The target was a polymerase nucleotidyl transferase domain-containing protein from the Microgenomates group, possibly a single domain of it: MTKQLKQEIDLVVSQLVANYKPEKVILFGSAARGDATEESDLDFLVIKAGVEQLQSHERYYQVSKIISHRVATDVLVYTPQEIKKRLYLEDPFIRQIWEEGMVVYGA

The starting binder was an antibody Fv: VH: DVQLQESGPGLVKPSQSLSLTCSVTGYSISKAFLWNWIRQFPGNKLEWMGYIVNDSLIYYNPSLKNRVSITRDTSKNQFFLKLNSVTAEDTARYYCTRRGDGRDYWGQGTLVTVSA VL: DIVMTQSQKFMSTSVGDRVSITCKASQNVGDDLAWYQQKPGQSPKLLIYSASKRATGVPDRFTGSGSGTDFTLTINNMKSEDLADYFCQQHYSLTDTFGAGTKLELK

Predicted complex (target, then binder):
Amino acid sequence: MTKQLKQEIDLVVSQLVANYKPEKVILFGSAARGDATEESDLDFLVIKAGVEQLQSHERYYQVSKIISHRVATDVLVYTPQEIKKRLYLEDPFIRQIWEEGMVVYGA
Amino acid sequence: DVQLQESGPGLVKPSQSLSLTCSVTGYSISKAFLWNWIRQFPGNKLEWMGYIVNDSLIYYNPSLKNRVSITRDTSKNQFFLKLNSVTAEDTARYYCTRRGDGRDYWGQGTLVTVSA
Amino acid sequence: DIVMTQSQKFMSTSVGDRVSITCKASQNVGDDLAWYQQKPGQSPKLLIYSASKRATGVPDRFTGSGSGTDFTLTINNMKSEDLADYFCQQHYSLTDTFGAGTKLELK
Repeated sequence: MTKQLKQEIDLVVSQLVANYKPEKVILFGSAARGDATEESDLDFLVIKAGVEQLQSHERYYQVSKIISHRVATDVLVYTPQEIKKRLYLEDPFIRQIWEEGMVVYGA
Repeated sequence: DVQLQESGPGLVKPSQSLSLTCSVTGYSISKAFLWNWIRQFPGNKLEWMGYIVNDSLIYYNPSLKNRVSITRDTSKNQFFLKLNSVTAEDTARYYCTRRGDGRDYWGQGTLVTVSA
Repeated sequence: DIVMTQSQKFMSTSVGDRVSITCKASQNVGDDLAWYQQKPGQSPKLLIYSASKRATGVPDRFTGSGSGTDFTLTINNMKSEDLADYFCQQHYSLTDTFGAGTKLELK
């Protein structure tokens, strides 16, 4: 992982922690696998309690107003219960995030 | 194909710690499943104790959180239960399980008796 | 914690009968309800998950129904091998909880 990409990751995480206060943030995709360049997209899974009444696009909207970024950045927001349910149902996308992802907040 | 087997001491003295091992064959515990410990008391009551998905995602039954820990060693394909400060009320059959979408795998269980 | 209540501790039945075992949750658990069968000297065996989906290898004489707070396990054409304890368990919350069980006996 390059120094510049690490700095972008740290910026996004610090904004989420300060302004959204999630339980956990996981970096996944090419950046987590070590395949990323400074031009690669950043993909974050954000675990946030208490948002189960919001649809996915509403959660994304809340986050998109908080973070600033110079690299294309995707954020997925799930509750802890939703993560447990997807793991119980063996969702291959969620399982891959936990197998290959890097916990960047809330270890 | 997937098999889980519990092992550990069958007799533990009060105030000591109970330590159990779940040995898994036919599948890797590094895969992100719910790897659980569940116990069954005399009288058949079942209690979920906690699960580990990986080292960063572990959840414990709140009634046991201060006494219970679950860890793993992927190089041995094992995960572990430690229960501190046991009393006679911790006497139970302890199971390790992999729980998921229509395919549960359970060990045969190991009886642990807490007695002086 | 979500309390799971199985109001009947024992049920008497005959081979060939249709048997219904009930379970009530103390709060809405959606369809996140499982049924387990346990025969003497054996570990629990998953029969039904997600309220109505049969686990792998479970005969179709076992059916699950209900949602929210009221759930039923039905055994059609009862067989002697179906004599067991039956437990419901919710997998909605982060803390799984089980009912106290229903023992199915021959008349």

Heavy- and light-chain residues are prefixed H: and L: and numbered sequentially along each chain, and unprefixed residues belong to the target. All structures and binding outcomes were computed, not measured.

The site was largely helical, running from P80 to E99 with E90 in a loop, and was flanked by the strand residues K24 and V103. Initially, the light chain met K84 and K85 with aspartates, CDR-H1 lay against R95 and E99, and CDR-H2 against L87 and W98. CDR-H3 reached Y88, L89 and E90.

Step 1 made H:I29V and H:K31R in CDR-H1, and predicted affinity improved. H:K31 had only grazed R95 and E99, whereas the arginine packed on E99 and formed a salt bridge with it, despite lying near the like-charged R95. Neither residue at H:29 held a steady contact, so the arginine's longer reach was the likelier cause, though it was not tested alone. H:A32 lost a backbone hydrogen bond to R95, and H:D101 its packing on E90. This variant became the current lead.

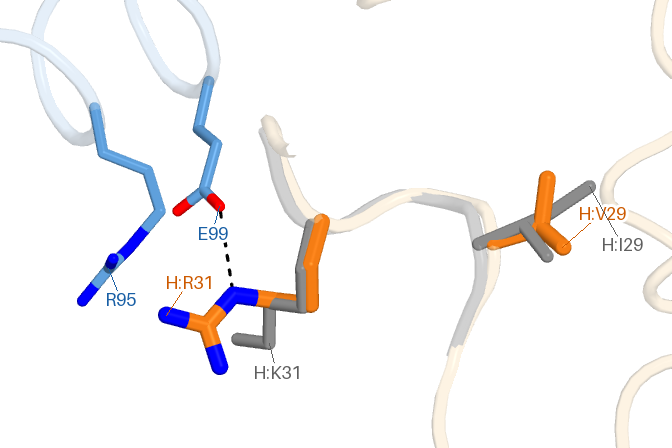
H:K31R and H:I29V with R95 and E99, showing old side chains in gray, new ones in orange and target residues in blue. These views use one predicted model apiece and draw its polar contacts as dashes; the text counts only contacts that most of the models share.

With H:N54S in CDR-H2 and H:R99T and H:G100S in CDR-H3, in step 2, the modelled association seemed to improve. H:S100 hydrogen-bonded to E90 and packed against it, where glycine had hardly made contact. This may have outweighed the loss of the H:N54 hydrogen bond to the W98 backbone and of the H:R98 salt bridge with E90. H:99 stayed at the edge of Y88, while H:D101 gained packing on that ring. All three replacements were carried forward.

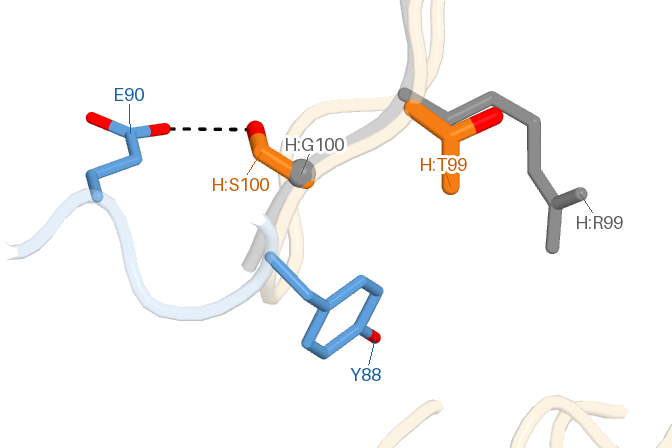
H:G100S and H:R99T with Y88 and E90.

Step 3, combining H:R31N with H:R103P in CDR-H3, had far lower predicted affinity than the current lead. No reliable pose was obtained. In the lead, these arginines formed salt bridges with E99 and E90, respectively. Neither new residue could supply that charge, and proline may also have distorted the loop.

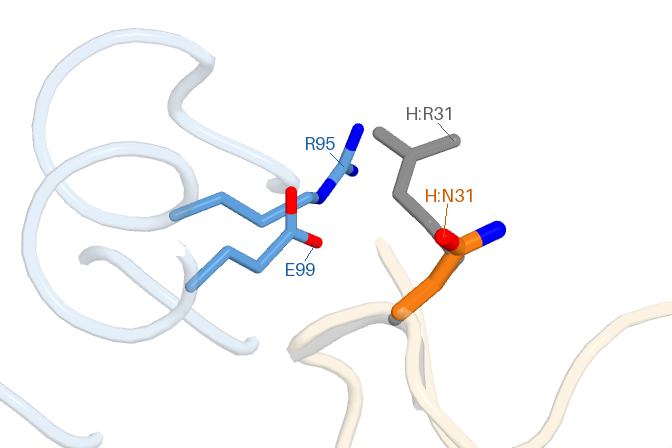
H:R31N overlaid on the earlier design's pose, with R95 and E99.

Under H:R31G and H:S100D, in step 4, predicted binding was far worse. Glycine gave up the salt bridge and packing with E99. Aspartate replaced the serine's hydrogen bond to E90 with a like-charge approach, and H:D101 also lay near E90 and ceased to pack on Y88. Crowding carboxylates together was a plausible penalty, which new packing of the framework residue L:Y49 on Y88 and L89 did not offset.

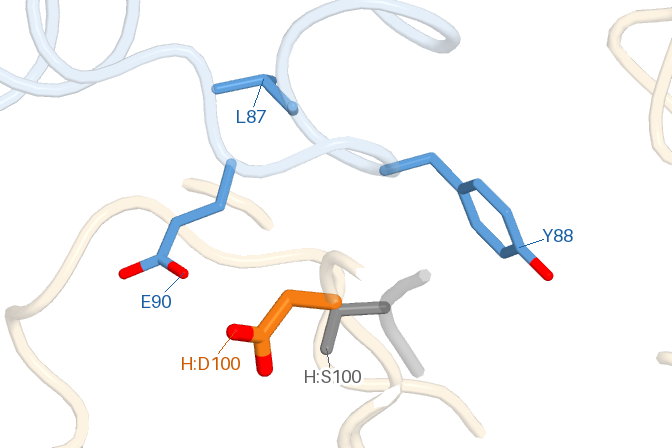
H:S100D with L87, Y88 and E90.

As a result of H:R103Y and L:L94G in step 5, much predicted affinity was lost. The variant could not be placed with confidence. Tyrosine removed the charge that had paired with E90, and glycine removed the CDR-L3 side chain that had covered P80, Q81 and K84. Either loss could have contributed.

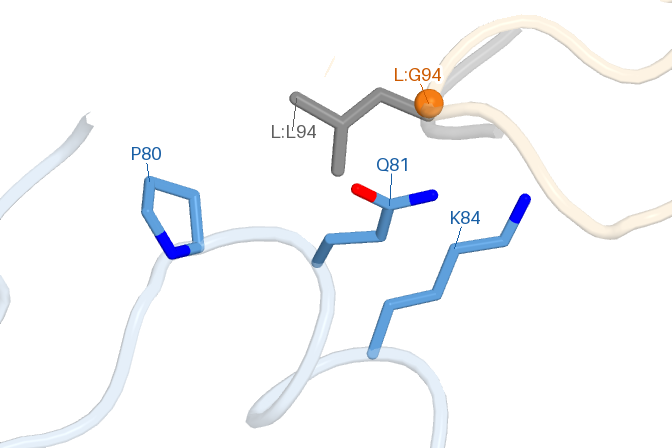
L:L94G overlaid on the earlier design's pose, with P80, Q81 and K84.

For H:F33V and H:D101R, in step 6, predicted affinity was compromised. The phenylalanine had packed on E90 and R95, but valine made no lasting contact. H:R101 kept the main-chain hydrogen bond with Y88 and added a bond to the L89 backbone, yet no longer packed on Y88. The E90 salt bridge passed from H:R103 to H:R98. Reduced packing may explain the decline.

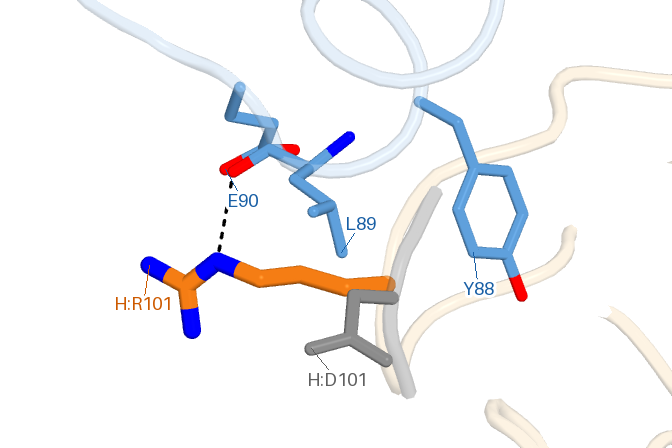
H:D101R with Y88, L89 and E90.

With H:S54L, H:Y59A and L:S93R in step 7, the modelled association deteriorated sharply. Leucine packed on W98, which serine had only brushed, and alanine gave up a marginal contact with P80. L:R93 retained the backbone hydrogen bond to K84. Elsewhere, H:A32 stopped packing on R95, H:R103 lost its salt bridge, and H:D101 lay close to E90. The direct contacts at the replaced positions did not account for so large a drop.

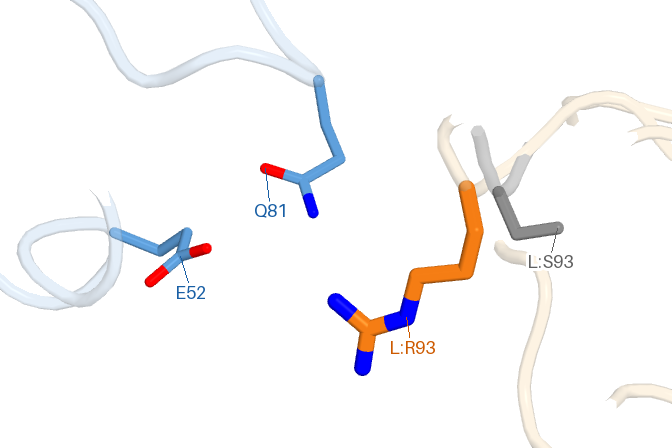
L:S93R with E52 and Q81.

Step 8 combined H:A32G, L:D32E, L:Y49D and L:L94V, and predicted affinity was far lower. Glycine lost the alanine's packing on R95 and E99 and its backbone bond to E99. In CDR-L1, glutamate kept the charge of L:D32 but not its salt bridge with K85, suggesting that length mattered. Valine still covered P80 and Q81 but exchanged packing on K84 for a backbone hydrogen bond. L:D49 hydrogen-bonded to and packed on Y88, and H:R98 regained its E90 salt bridge, without making up the deficit.

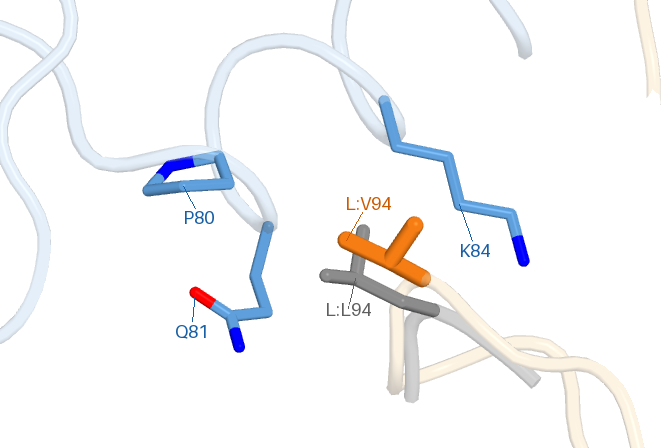
L:L94V with P80, Q81 and K84.

Under H:S56A and L:D31L, in step 9, predicted binding was essentially unaffected. The hydrogen bond from H:56 to K24 used the binder's backbone, so it survived removal of the hydroxyl, and alanine packed on V103. L:D31 had by then only a glancing contact with K85, and leucine had no steady one. Both original side chains appeared dispensable, but the lead was kept.

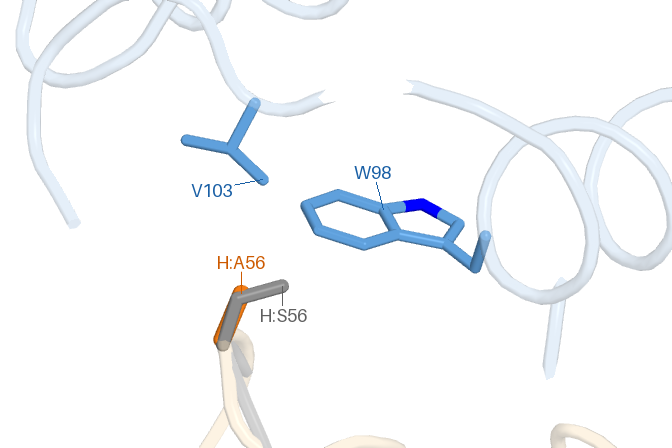
H:S56A with W98 and V103.

As a result of H:A32D, H:T99M and L:L94W in step 10, predicted affinity fell steeply. No dependable pose emerged, so any explanation rested on the lead's contacts. Aspartate would have put a negative charge where alanine packed on E99, and tryptophan may have been too bulky for the leucine's place against P80, Q81 and K84. H:T99 had been only peripheral to Y88.

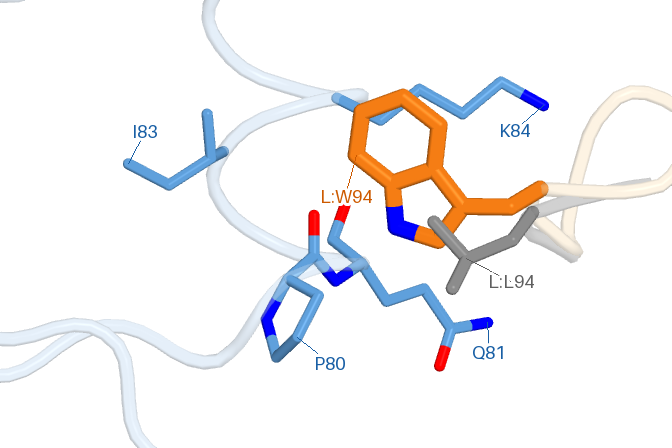
L:L94W overlaid on the earlier design's pose, with P80, Q81, I83 and K84.

For H:F33G, H:S54G, H:S100K and H:D101N, in step 11, predicted affinity was severely compromised. This variant also lacked a credible pose. The replacements altered the residues lying on Y88, L89, E90 and R95 all at once, and the new glycines may have loosened CDR-H1 and CDR-H2. Lysine might have been expected to complement E90, but its individual effect could not be resolved.

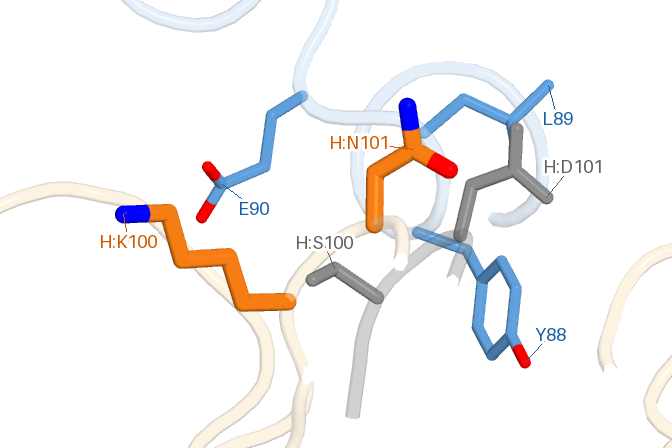
H:D101N and H:S100K with Y88, L89 and E90.

With H:T99S and H:G102M in step 12, the modelled association seemed to hold. Both CDR-H3 positions had only skimmed Y88; serine continued to do so, and methionine made no steady contact. H:D101 lay near E90 and the H:R103 salt bridge disappeared at no evident cost, which suggested that this particular bridge was not essential. The lead was unchanged.

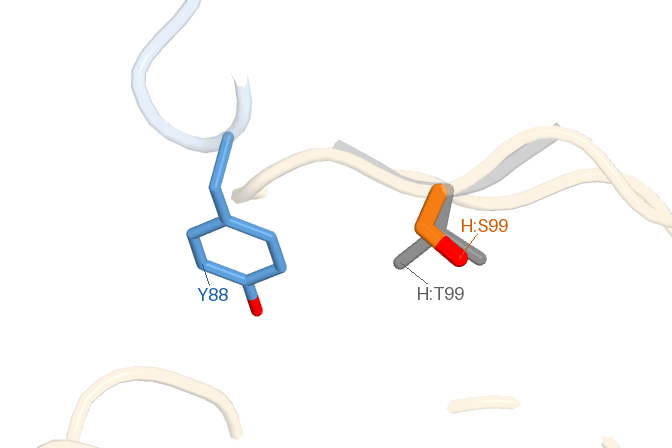
H:T99S with Y88.

Step 13, carrying H:F33Q, H:L57M and H:T99M, had lower predicted affinity. Glutamine traded the phenylalanine's packing on E90 and R95 for a hydrogen bond to E90. H:M57 extended beyond W98 to I83 and L87, while H:M99 remained marginal to Y88. H:Y27 and the H:A32 backbone gained hydrogen bonds to R95, and H:V53 packed on W98. These mostly added contacts did not explain the decline.

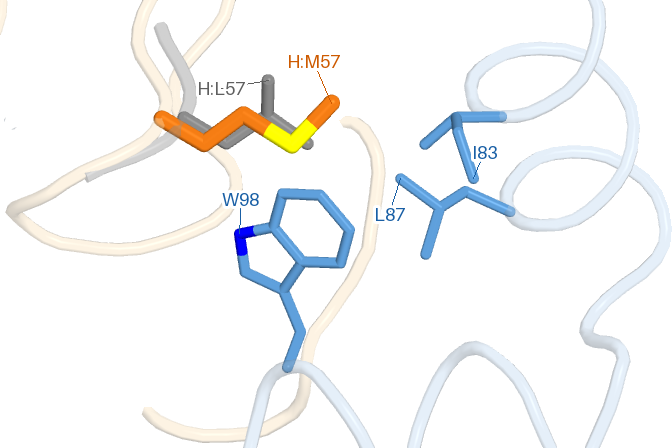
H:L57M with I83, L87 and W98.

Under H:F33S, H:S100V, H:D101E and L:H91L, in step 14, predicted binding was better. H:V100 packed on E90 without the serine's hydrogen bond, and H:E101 preserved the aspartate's backbone bond with Y88 and packing on Y88 and L89. In CDR-L3, L:L91 still packed on Y88 and added a backbone hydrogen bond to K84. H:S33 made no steady contact, but H:Y27 and the H:A32 backbone bonded to R95, and H:R98 paired with E90. L:D32 lost its packing on K85 but kept the salt bridge.

The phenylalanine was therefore not indispensable. The R95 bonds had also appeared in step 13, so they alone were unlikely to explain the gain, which could not be assigned to one replacement. All four entered the current lead.

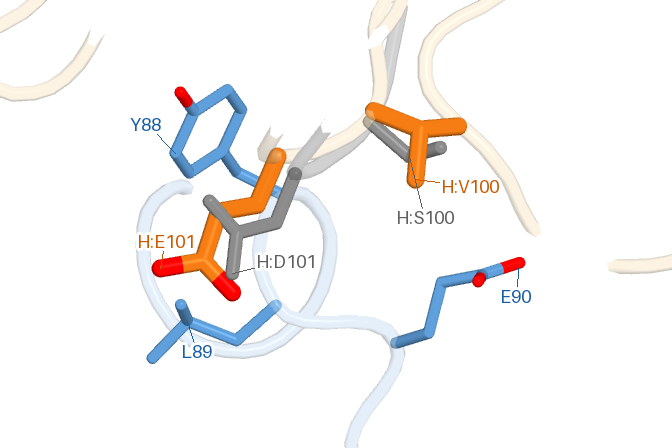
H:D101E and H:S100V with Y88, L89 and E90.

As a result of H:R31N, H:A32K, H:S56V and L:D32Q in step 15, a large share of predicted affinity was lost. Asparagine abandoned E99 and only grazed R95. H:K32 kept the backbone bond to R95 and packed on W98, but lost the alanine's other contacts with R95 and E99. H:V56 retained its contacts with K24 and V103 and added W98. L:Q32 packed on K85 but, being neutral, formed no salt bridge. Losing charge pairs in both chains probably outweighed the extra packing.

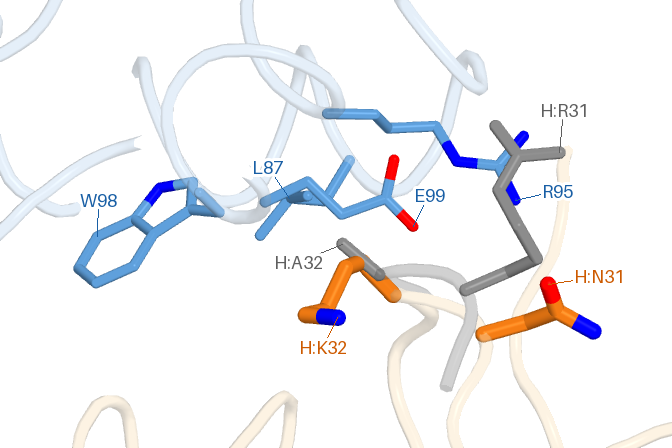
H:A32K and H:R31N with L87, R95, W98 and E99.

The best design overall was that of step 14, with a confidently modelled interface and far better predicted binding than the start. It carried H:I29V, H:K31R, H:F33S, H:N54S, H:R99T, H:G100V, H:D101E and L:H91L: VH: DVQLQESGPGLVKPSQSLSLTCSVTGYSVSRASLWNWIRQFPGNKLEWMGYIVSDSLIYYNPSLKNRVSITRDTSKNQFFLKLNSVTAEDTARYYCTRTVEGRDYWGQGTLVTVSA VL: DIVMTQSQKFMSTSVGDRVSITCKASQNVGDDLAWYQQKPGQSPKLLIYSASKRATGVPDRFTGSGSGTDFTLTINNMKSEDLADYFCQQLYSLTDTFGAGTKLELK

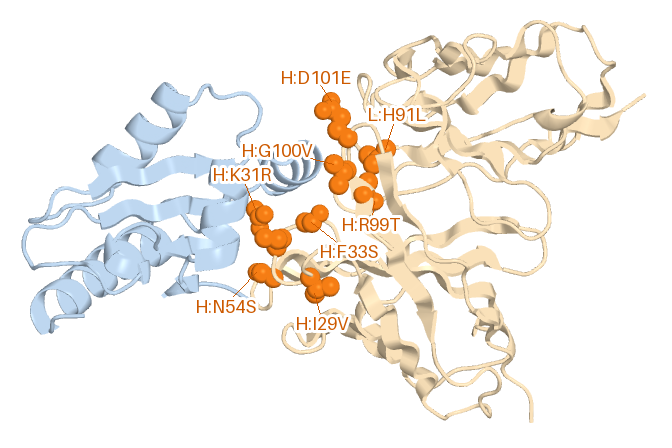
The whole final complex, with the target in pale blue, the binder in pale orange and side chains that differ from the start as orange spheres.

Because replacements were always made together, the preferences at single positions remained inferences. The predictions favored complementary charges across the site: arginine at H:31 for E99, an arginine in CDR-H3 for E90, and aspartates at L:32 and L:96 for K85 and K84. They also favored close packing by modest side chains, with alanine at H:32 against R95 and E99 and leucine at L:94 over P80, Q81 and K84. H:L34, H:V53, H:L57 and L:L91 covered the hydrophobic surface of L87, Y88 and W98. A small neutral residue, serine or valine, suited H:100 beside E90, while aspartate or glutamate at H:101 packed on Y88 and L89 and bonded to Y88 through the backbone.

The predictions disfavored variants that removed H:R31 or H:R103, changed H:A32, L:D32 or L:L94, or placed a charge at H:100. Conservative changes at H:56 and H:99 and larger ones at H:102 and L:31 were tolerated, whereas extra packing on W98 did not by itself secure better predicted binding.